The target was UPF0235 protein UU76_C0008G0013, from Bacteria.

Target sequence: MRVTVFVKLKAKQEKIEKISDTELQVWLREQPVEGKANKELIKLLAKHLKVPQKNIEIISGKTSKHKILEIIM

Starting antibody Fv, with VH and VL each numbered sequentially: VH: QVQLQESGPGLVKPSQTLSLTCTVSGYSNIEYMPWNWIRQHPGKGLEWIGYISALDLTNYNPSLKSRVTISRDTSKNQFSLKLSSVTAADTAVYYCARLGGEENYWGQGTLVTVSS VL: DVVMTQSPLSLPVTLGQPASISCRSSQSLLYSEGRNLLEWFQQRPGQSPRLLIYGASNRLSGVPDRFSGSGSGTDFTLKISRVEAEDVGVYYCYQPLGNHPTFGQGTKLEIK

Computed backbone of the complex, before any changes:
Amino acid sequence: MRVTVFVKLKAKQEKIEKISDTELQVWLREQPVEGKANKELIKLLAKHLKVPQKNIEIISGKTSKHKILEIIM
Amino acid sequence: QVQLQESGPGLVKPSQTLSLTCTVSGYSNIEYMPWNWIRQHPGKGLEWIGYISALDLTNYNPSLKSRVTISRDTSKNQFSLKLSSVTAADTAVYYCARLGGEENYWGQGTLVTVSS
Amino acid sequence: DVVMTQSPLSLPVTLGQPASISCRSSQSLLYSEGRNLLEWFQQRPGQSPRLLIYGASNRLSGVPDRFSGSGSGTDFTLKISRVEAEDVGVYYCYQPLGNHPTFGQGTKLEIK
Repeated sequence: MRVTVFVKLKAKQEKIEKISDTELQVWLREQPVEGKANKELIKLLAKHLKVPQKNIEIISGKTSKHKILEIIM
Repeated sequence: QVQLQESGPGLVKPSQTLSLTCTVSGYSNIEYMPWNWIRQHPGKGLEWIGYISALDLTNYNPSLKSRVTISRDTSKNQFSLKLSSVTAADTAVYYCARLGGEENYWGQGTLVTVSS
Repeated sequence: DVVMTQSPLSLPVTLGQPASISCRSSQSLLYSEGRNLLEWFQQRPGQSPRLLIYGASNRLSGVPDRFSGSGSGTDFTLKISRVEAEDVGVYYCYQPLGNHPTFGQGTKLEIK
């Protein structure tokens, strides 16, 4: 499953919202430190989707707030 | 033991909306996994229609996307297919299914005929 | 879109002889940790499809060991070592990757 994710950093609360059929907005408390934010994104999505973290890959936009993920559900 | 059962009208008139419901029974929680609709035209292969997954994320076959809606009612352990503006070309056996790895389940299928 | 191409589309086989079905994907089905996301389904006459093989080569519990899957990347094979009468039906390959899942066209296995 390919999902587009729009990430907002330094958020007051962690949150996930559906924007469209295949798009999510995600808020993270993390600072804009590369790699750390991506780890927290994957951890948060794995928890909410109830999939192993290894089933979530960022296939585009690893350094961007606009990411494409391939998720095996 | 997980079981899927399709229900809905077997006959639909052209230009109307085809509406089917899949009832899921067993111990699975339908909130978190992709739940699929697949159809099979007489004498033809399997055609994936779409699924609904966690967070109500949906995905549809591009050839059907403008006419298809898949929704879920977790309180009833049900998910549904609506296909609008049907023609005779939509006559098929319709399956609900869970696909992906070892936990793979199919309904028995229901024939829907589109005819005047 | 990931196109799944099966060969042959019709496969007449003598009872007790081997059968081989090919599936080729237009894109690699290789995922993280060397996993190939390719599944094989069997549909017996008048029945719903059932899963035989997942991850290209992993036989589902309860599937006879005469069924085996192999391949990686874009080229995959389902083999039946000795065809039995109950193996009559249509076989489909399937992938869950890309913009949406896709099935192959199906291979109709018949006893001649």

All structures and binding outcomes below were predicted by computer, not measured.

## Candidate 1: VH Y60→S

Where VH Y60→S was made, predicted affinity was preserved. The tyrosine, in CDR-H2, had only grazed target D21, and serine made no lasting contact, so the ring probably contributed little. The starting design remained the parent sequence.

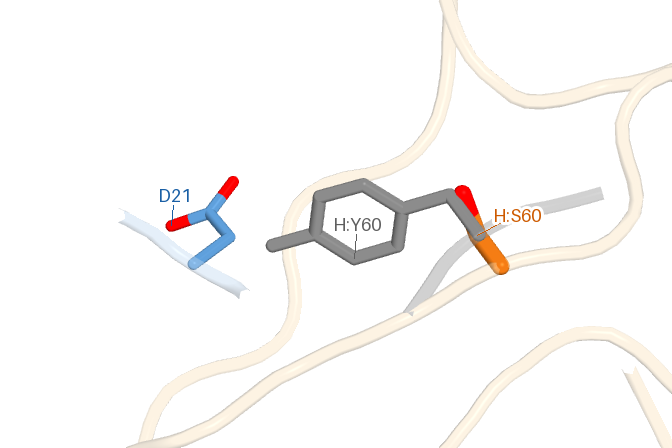
VH Y60→S near target D21, with the old side chain in gray, the new one in orange and target residues in blue. Throughout, dashed lines are the polar contacts of just the one model drawn; the text counts only contacts that most of the models share.

## Candidate 2: VH T58→I

Of the parent sequence and the VH T58→I variant, the better predicted binder was the variant. This CDR-H2 position kept its backbone-to-backbone hydrogen bond with target D21, while threonine's additional hydrogen bond gave way to packing. VH D56 also settled against target K18. Exposed hydrogen bonds compete with water, so a branched nonpolar side chain may have offered more. The mutation was carried forward.

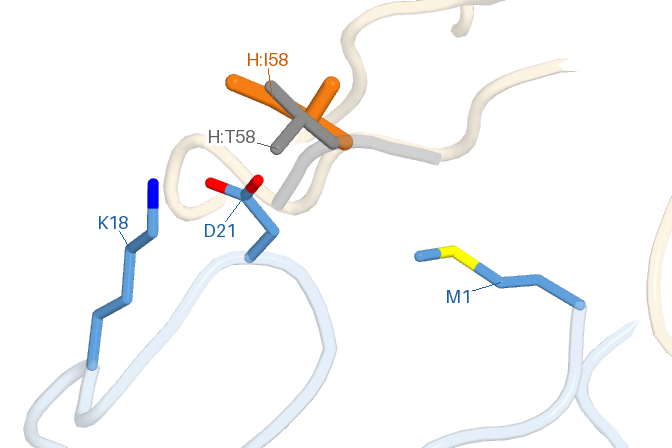
VH T58→I with target M1, K18 and D21.

## Candidate 3: VH S53→I, VH I58→T, VL Y31→R

Together, VH S53→I, VH I58→T and VL Y31→R moved predicted binding downward. VH I53 reached target M1 and M73, while VH T58 traded packing for its old hydrogen bond to target D21. In CDR-L1, R31 formed salt bridges with target E57 and E70 but lost tyrosine's hydrogen bonds to the target backbone. Undoing the earlier gain at VH 58 was a plausible cause, though the mutations could not be separated here.

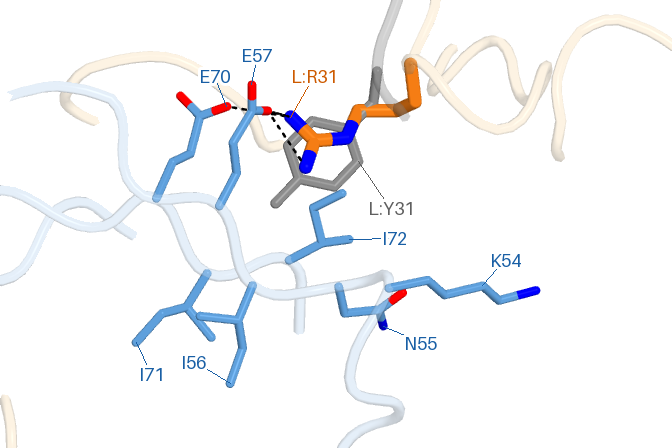
VL Y31→R with target K54 to E57 and E70 to I72.

## Candidate 4: VH Y32→N, VH L57→A, VL G98→S

VH Y32→N, VH L57→A and VL G98→S yielded a binder predicted to grip far less firmly than the parent sequence. No reliable bound structure emerged. Previously, VH Y32 had rested against target K50, VH L57 had nestled among target M1, V3, T22 and L24, and the VL G98 backbone had hydrogen-bonded to target E70. Shrinking the leucine could have emptied a largely hydrophobic patch, but no mutation could be blamed individually.

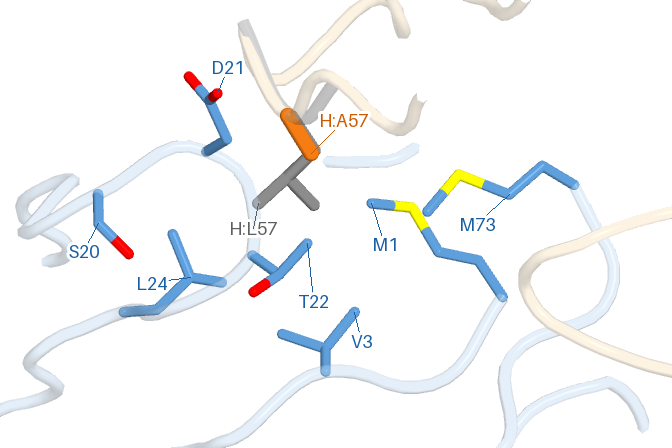
VH L57→A, laid onto the parent sequence's pose, with target M1, V3, S20 to T22, L24 and M73.

## Candidate 5: VH P34→R, VH Y51→D, VL L97→P

VH P34→R, VH Y51→D and VL L97→P greatly weakened predicted binding. VH R34 still lay against target M73, but VH D51 and VL P97 only skimmed target M1 and E70, where the original side chains had packed. VL Y31 also lost its hold on target N55. Reduced packing in both chains may explain the combined loss.

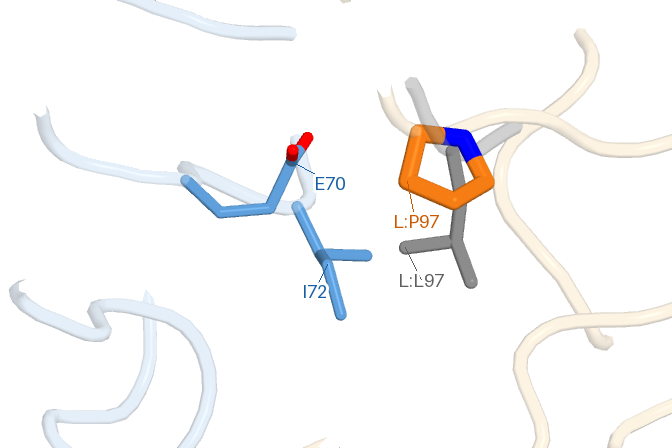
VL L97→P with target E70 and I72.

## Candidate 6: VL Y31→R

With VL Y31→R alone, predicted affinity held steady. Arginine stayed against target I72 and formed salt bridges with target E57 and E70, while the hydrogen bonds from VL Y31 and S32 disappeared. Charge pairing apparently just offset the losses. This pointed to the VH mutations as the likelier problem in candidate 3. The parent sequence was kept.

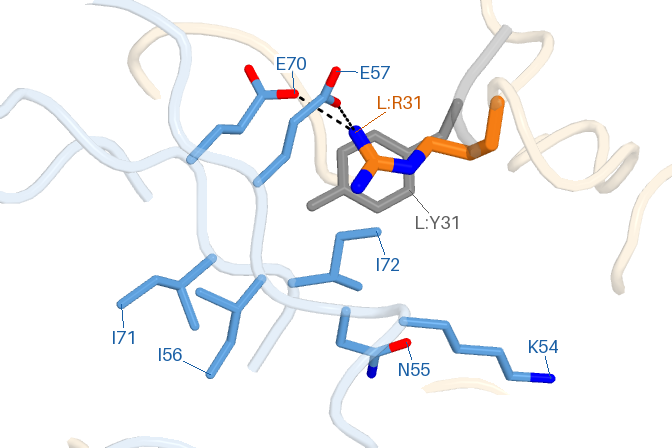
VL Y31→R with target K54 to E57 and E70 to I72.

## Candidate 7: VL L37→Y

Between the parent sequence and the VL L37→Y variant, the prediction favored the parent sequence. Both side chains met target I72, but with tyrosine present, VL Y31 lost its contacts with target N55 and its hydrogen bond to the target E57 backbone. The larger ring may have disturbed the seating of CDR-L1.

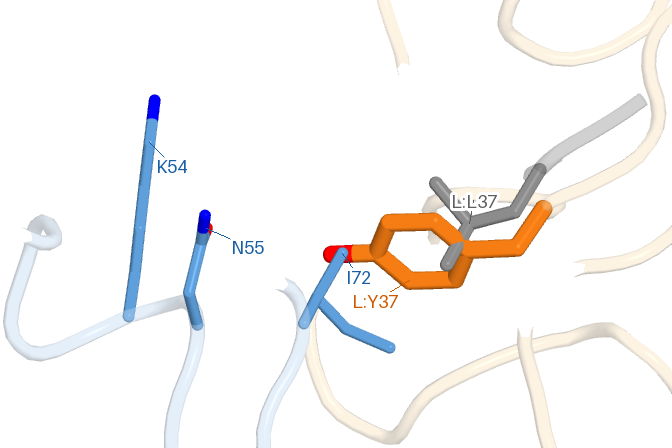
VL L37→Y with target K54, N55 and I72.

## Candidate 8: VH I58→Y

For VH I58→Y, the direction of predicted binding was downward. Tyrosine kept both the backbone hydrogen bond and the packing with target D21, although VL S32 lost a hydrogen bond to target E57. The local contacts did not explain the decline; isoleucine's compact nonpolar shape may simply have fitted better than threonine or tyrosine.

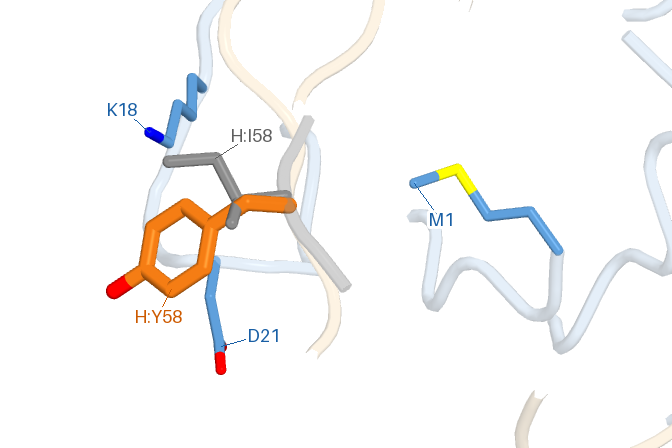
VH I58→Y with target M1, K18 and D21.

## Candidate 9: VH Y32→F

VH Y32→F gave a binder expected to hold the target as firmly as the parent sequence. Phenylalanine in CDR-H1 leaned on target K50 just as tyrosine had, suggesting that the hydroxyl was dispensable. The mutation was not kept.

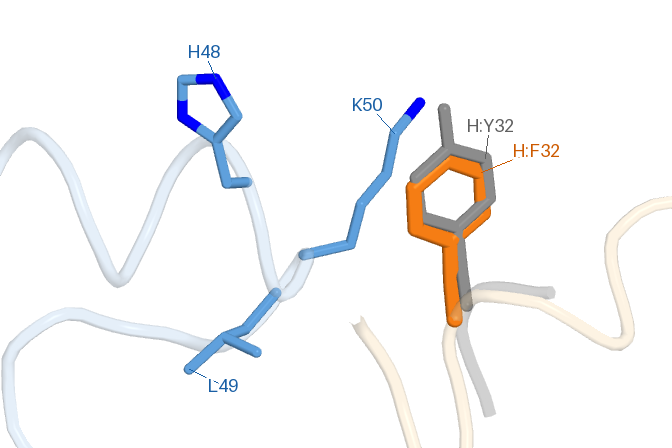
VH Y32→F with target H48, L49 and K50.

## Candidate 10: VL G98→I

VL G98→I left predicted binding essentially unchanged. The CDR-L3 backbone hydrogen bond to target E70 vanished, and isoleucine found no stable partner. VL Y31 lost some contacts, while VH Y51 and N59 gained packing with target M73 and M1, respectively, perhaps in compensation. The parent sequence stood.

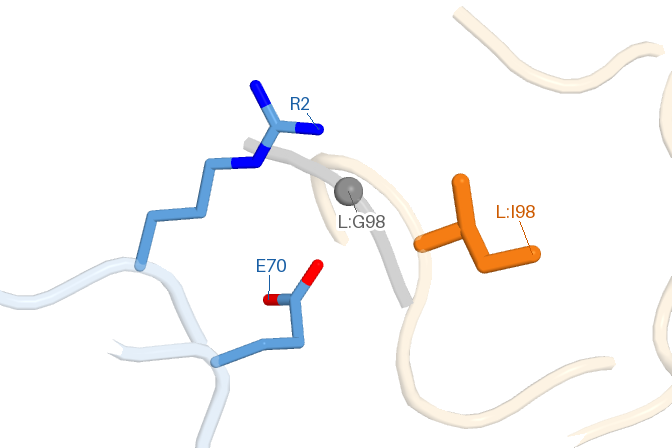
VL G98→I with target R2 and E70.

## Candidate 11: VH S53→A

Where VH S53→A was made, predicted affinity climbed. Serine in CDR-H2 had only brushed target M73, whereas alanine sat snugly against it. Removing a hydroxyl beside a nonpolar methionine probably improved the fit without adding bulk. Elsewhere, VL E33 gained a salt bridge with target K54. This candidate became the parent sequence.

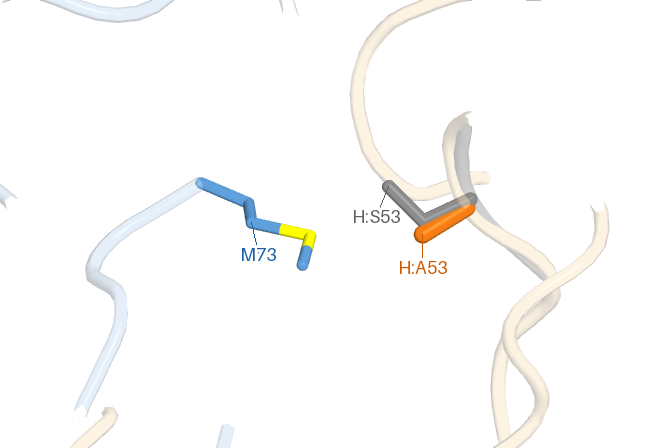
VH S53→A with target M73.

## Candidate 12: VH L57→K

Of the parent sequence and the VH L57→K variant, the parent sequence was by far the better predicted binder. The variant had no dependable docked arrangement. Lysine would have brought a charge among target M1, V3, T22 and L24, where leucine had fitted. Consistent with candidate 4, this CDR-H2 position appeared to need a sizeable hydrophobic side chain.

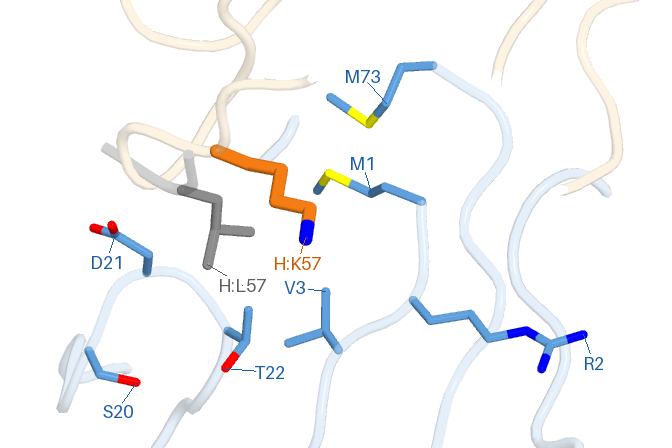
VH L57→K with target M1 to V3, S20 to T22 and M73.

## Candidate 13: VL S32→Y, VL P96→E, VL G98→R

VL S32→Y, P96→E and G98→R moved predicted binding in neither direction. VL Y32 replaced serine's hydrogen bonds to target K54 and E57 with packing against K54. VL E96 lost proline's faint contact with target M1, and VL R98 only grazed target E70. Gains and losses may have cancelled, and none of the mutations was retained.

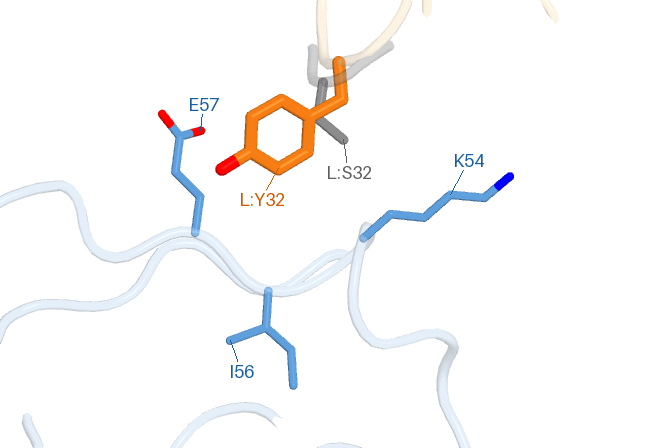
VL S32→Y with target K54, I56 and E57.

## Candidate 14: VL Y31→F

VL Y31→F produced a binder whose predicted grip matched the parent sequence's. Phenylalanine gave up the hydrogen bonds to the backbone of target N55, E57 and E70, yet lay against those residues and I72. The ring's coverage seemed to matter more than the hydroxyl. The parent sequence stayed in place.

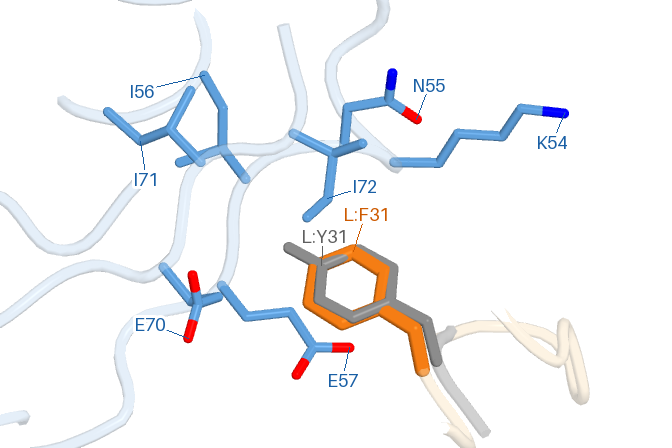
VL Y31→F with target K54 to E57 and E70 to I72.

## Candidate 15: VL Y31→N

VL Y31→N weakened predicted binding. Asparagine kept only a glancing contact with target I72, and VL S32 and E33 lost their hydrogen bonds and salt bridge, respectively. Since tyrosine, phenylalanine and arginine had all served, the position probably required a side chain large enough to span this surface.

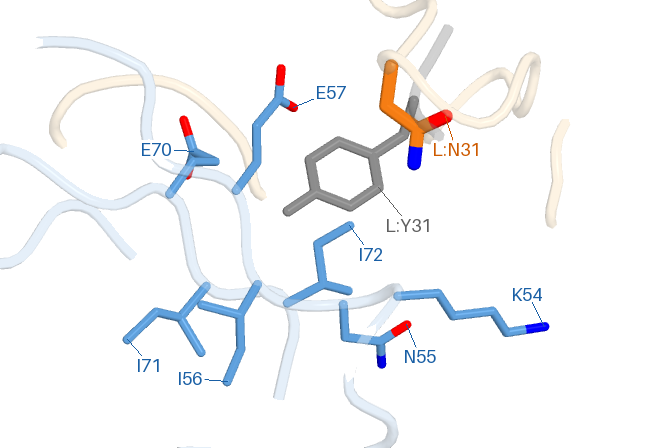
VL Y31→N with target K54 to E57 and E70 to I72.

## Candidate 16: VH P34→D, VL Y31→F, VL G98→Y

With VH P34→D, VL Y31→F and VL G98→Y, predicted affinity rose. VH D34 kept proline's contact with target M73, and VH R98 in CDR-H3 gained a hydrogen bond to the M73 backbone. VL F31 packed as in candidate 14. VL Y98 preserved the backbone hydrogen bond to target E70 and laid its ring against target R2. Because VL Y31→F alone had been neutral, the gain probably involved one or both of the other mutations. All three were carried forward.

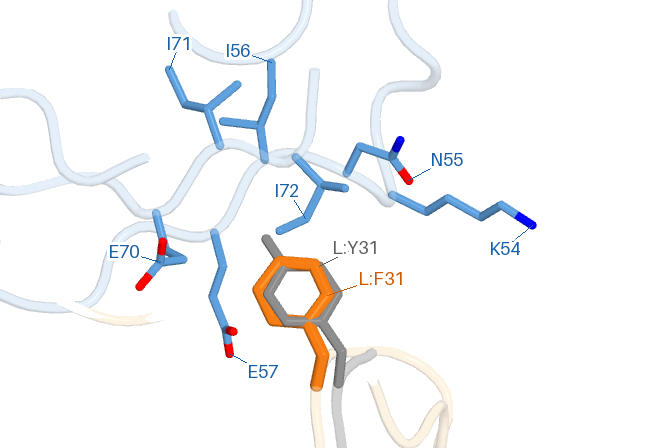
VL Y31→F with target K54 to E57 and E70 to I72.

## Candidate 17: VL R35→L

Between the parent sequence and the VL R35→L variant, the prediction strongly favored the parent sequence. The variant could not be placed reliably on the target. Arginine in CDR-L1 had lain along target K54 and hydrogen-bonded to its backbone and to target N55. Those bonds, which leucine's side chain cannot make, apparently outweighed any repulsion between the neighboring positive charges.

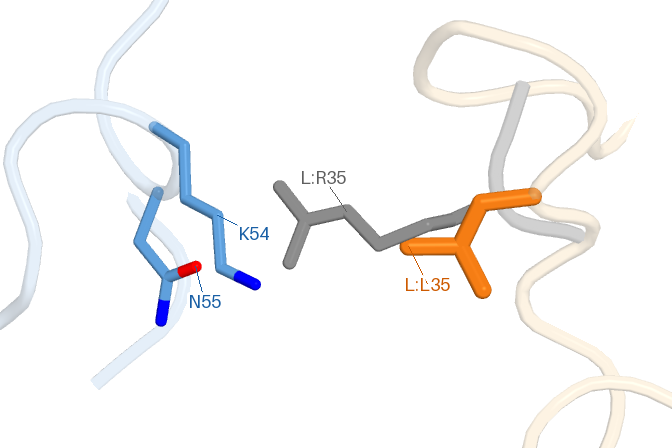
VL R35→L, laid onto the parent sequence's pose, with target K54 and N55.

## What the predictions favored

The best design was candidate 16, carrying VH P34→D, S53→A and T58→I with VL Y31→F and G98→Y. It was predicted to bind far better than the starting design, with a confidently modelled interface.

Final sequence: VH: QVQLQESGPGLVKPSQTLSLTCTVSGYSNIEYMDWNWIRQHPGKGLEWIGYIAALDLINYNPSLKSRVTISRDTSKNQFSLKLSSVTAADTAVYYCARLGGEENYWGQGTLVTVSS VL: DVVMTQSPLSLPVTLGQPASISCRSSQSLLFSEGRNLLEWFQQRPGQSPRLLIYGASNRLSGVPDRFSGSGSGTDFTLKISRVEAEDVGVYYCYQPLYNHPTFGQGTKLEIK

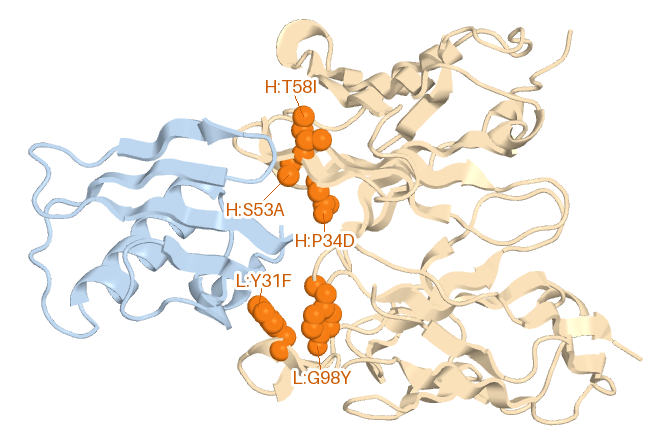
The final complex, with the target in pale blue, the binder in pale orange and side chains that differ from the start as orange spheres.

On VH, the predictions favored well-fitted nonpolar side chains in CDR-H2: L57 among target M1, V3, T22 and L24, a small A53 against target M73, and I58 beside target D21, with its backbone hydrogen bond intact. Either tyrosine or phenylalanine served at VH 32, against target K50.

On VL, they favored the hydrogen bonds from R35 to target K54 and N55, a large side chain at 31 across target E57, E70 and I72, and leucine at 37 against I72. VH D34 and VL Y98 were favored only as part of a combination.

The predictions argued most strongly against lysine at VH 57 and leucine at VL 35, and also against shortening VL 31 to asparagine or placing tyrosine at VH 58 or VL 37.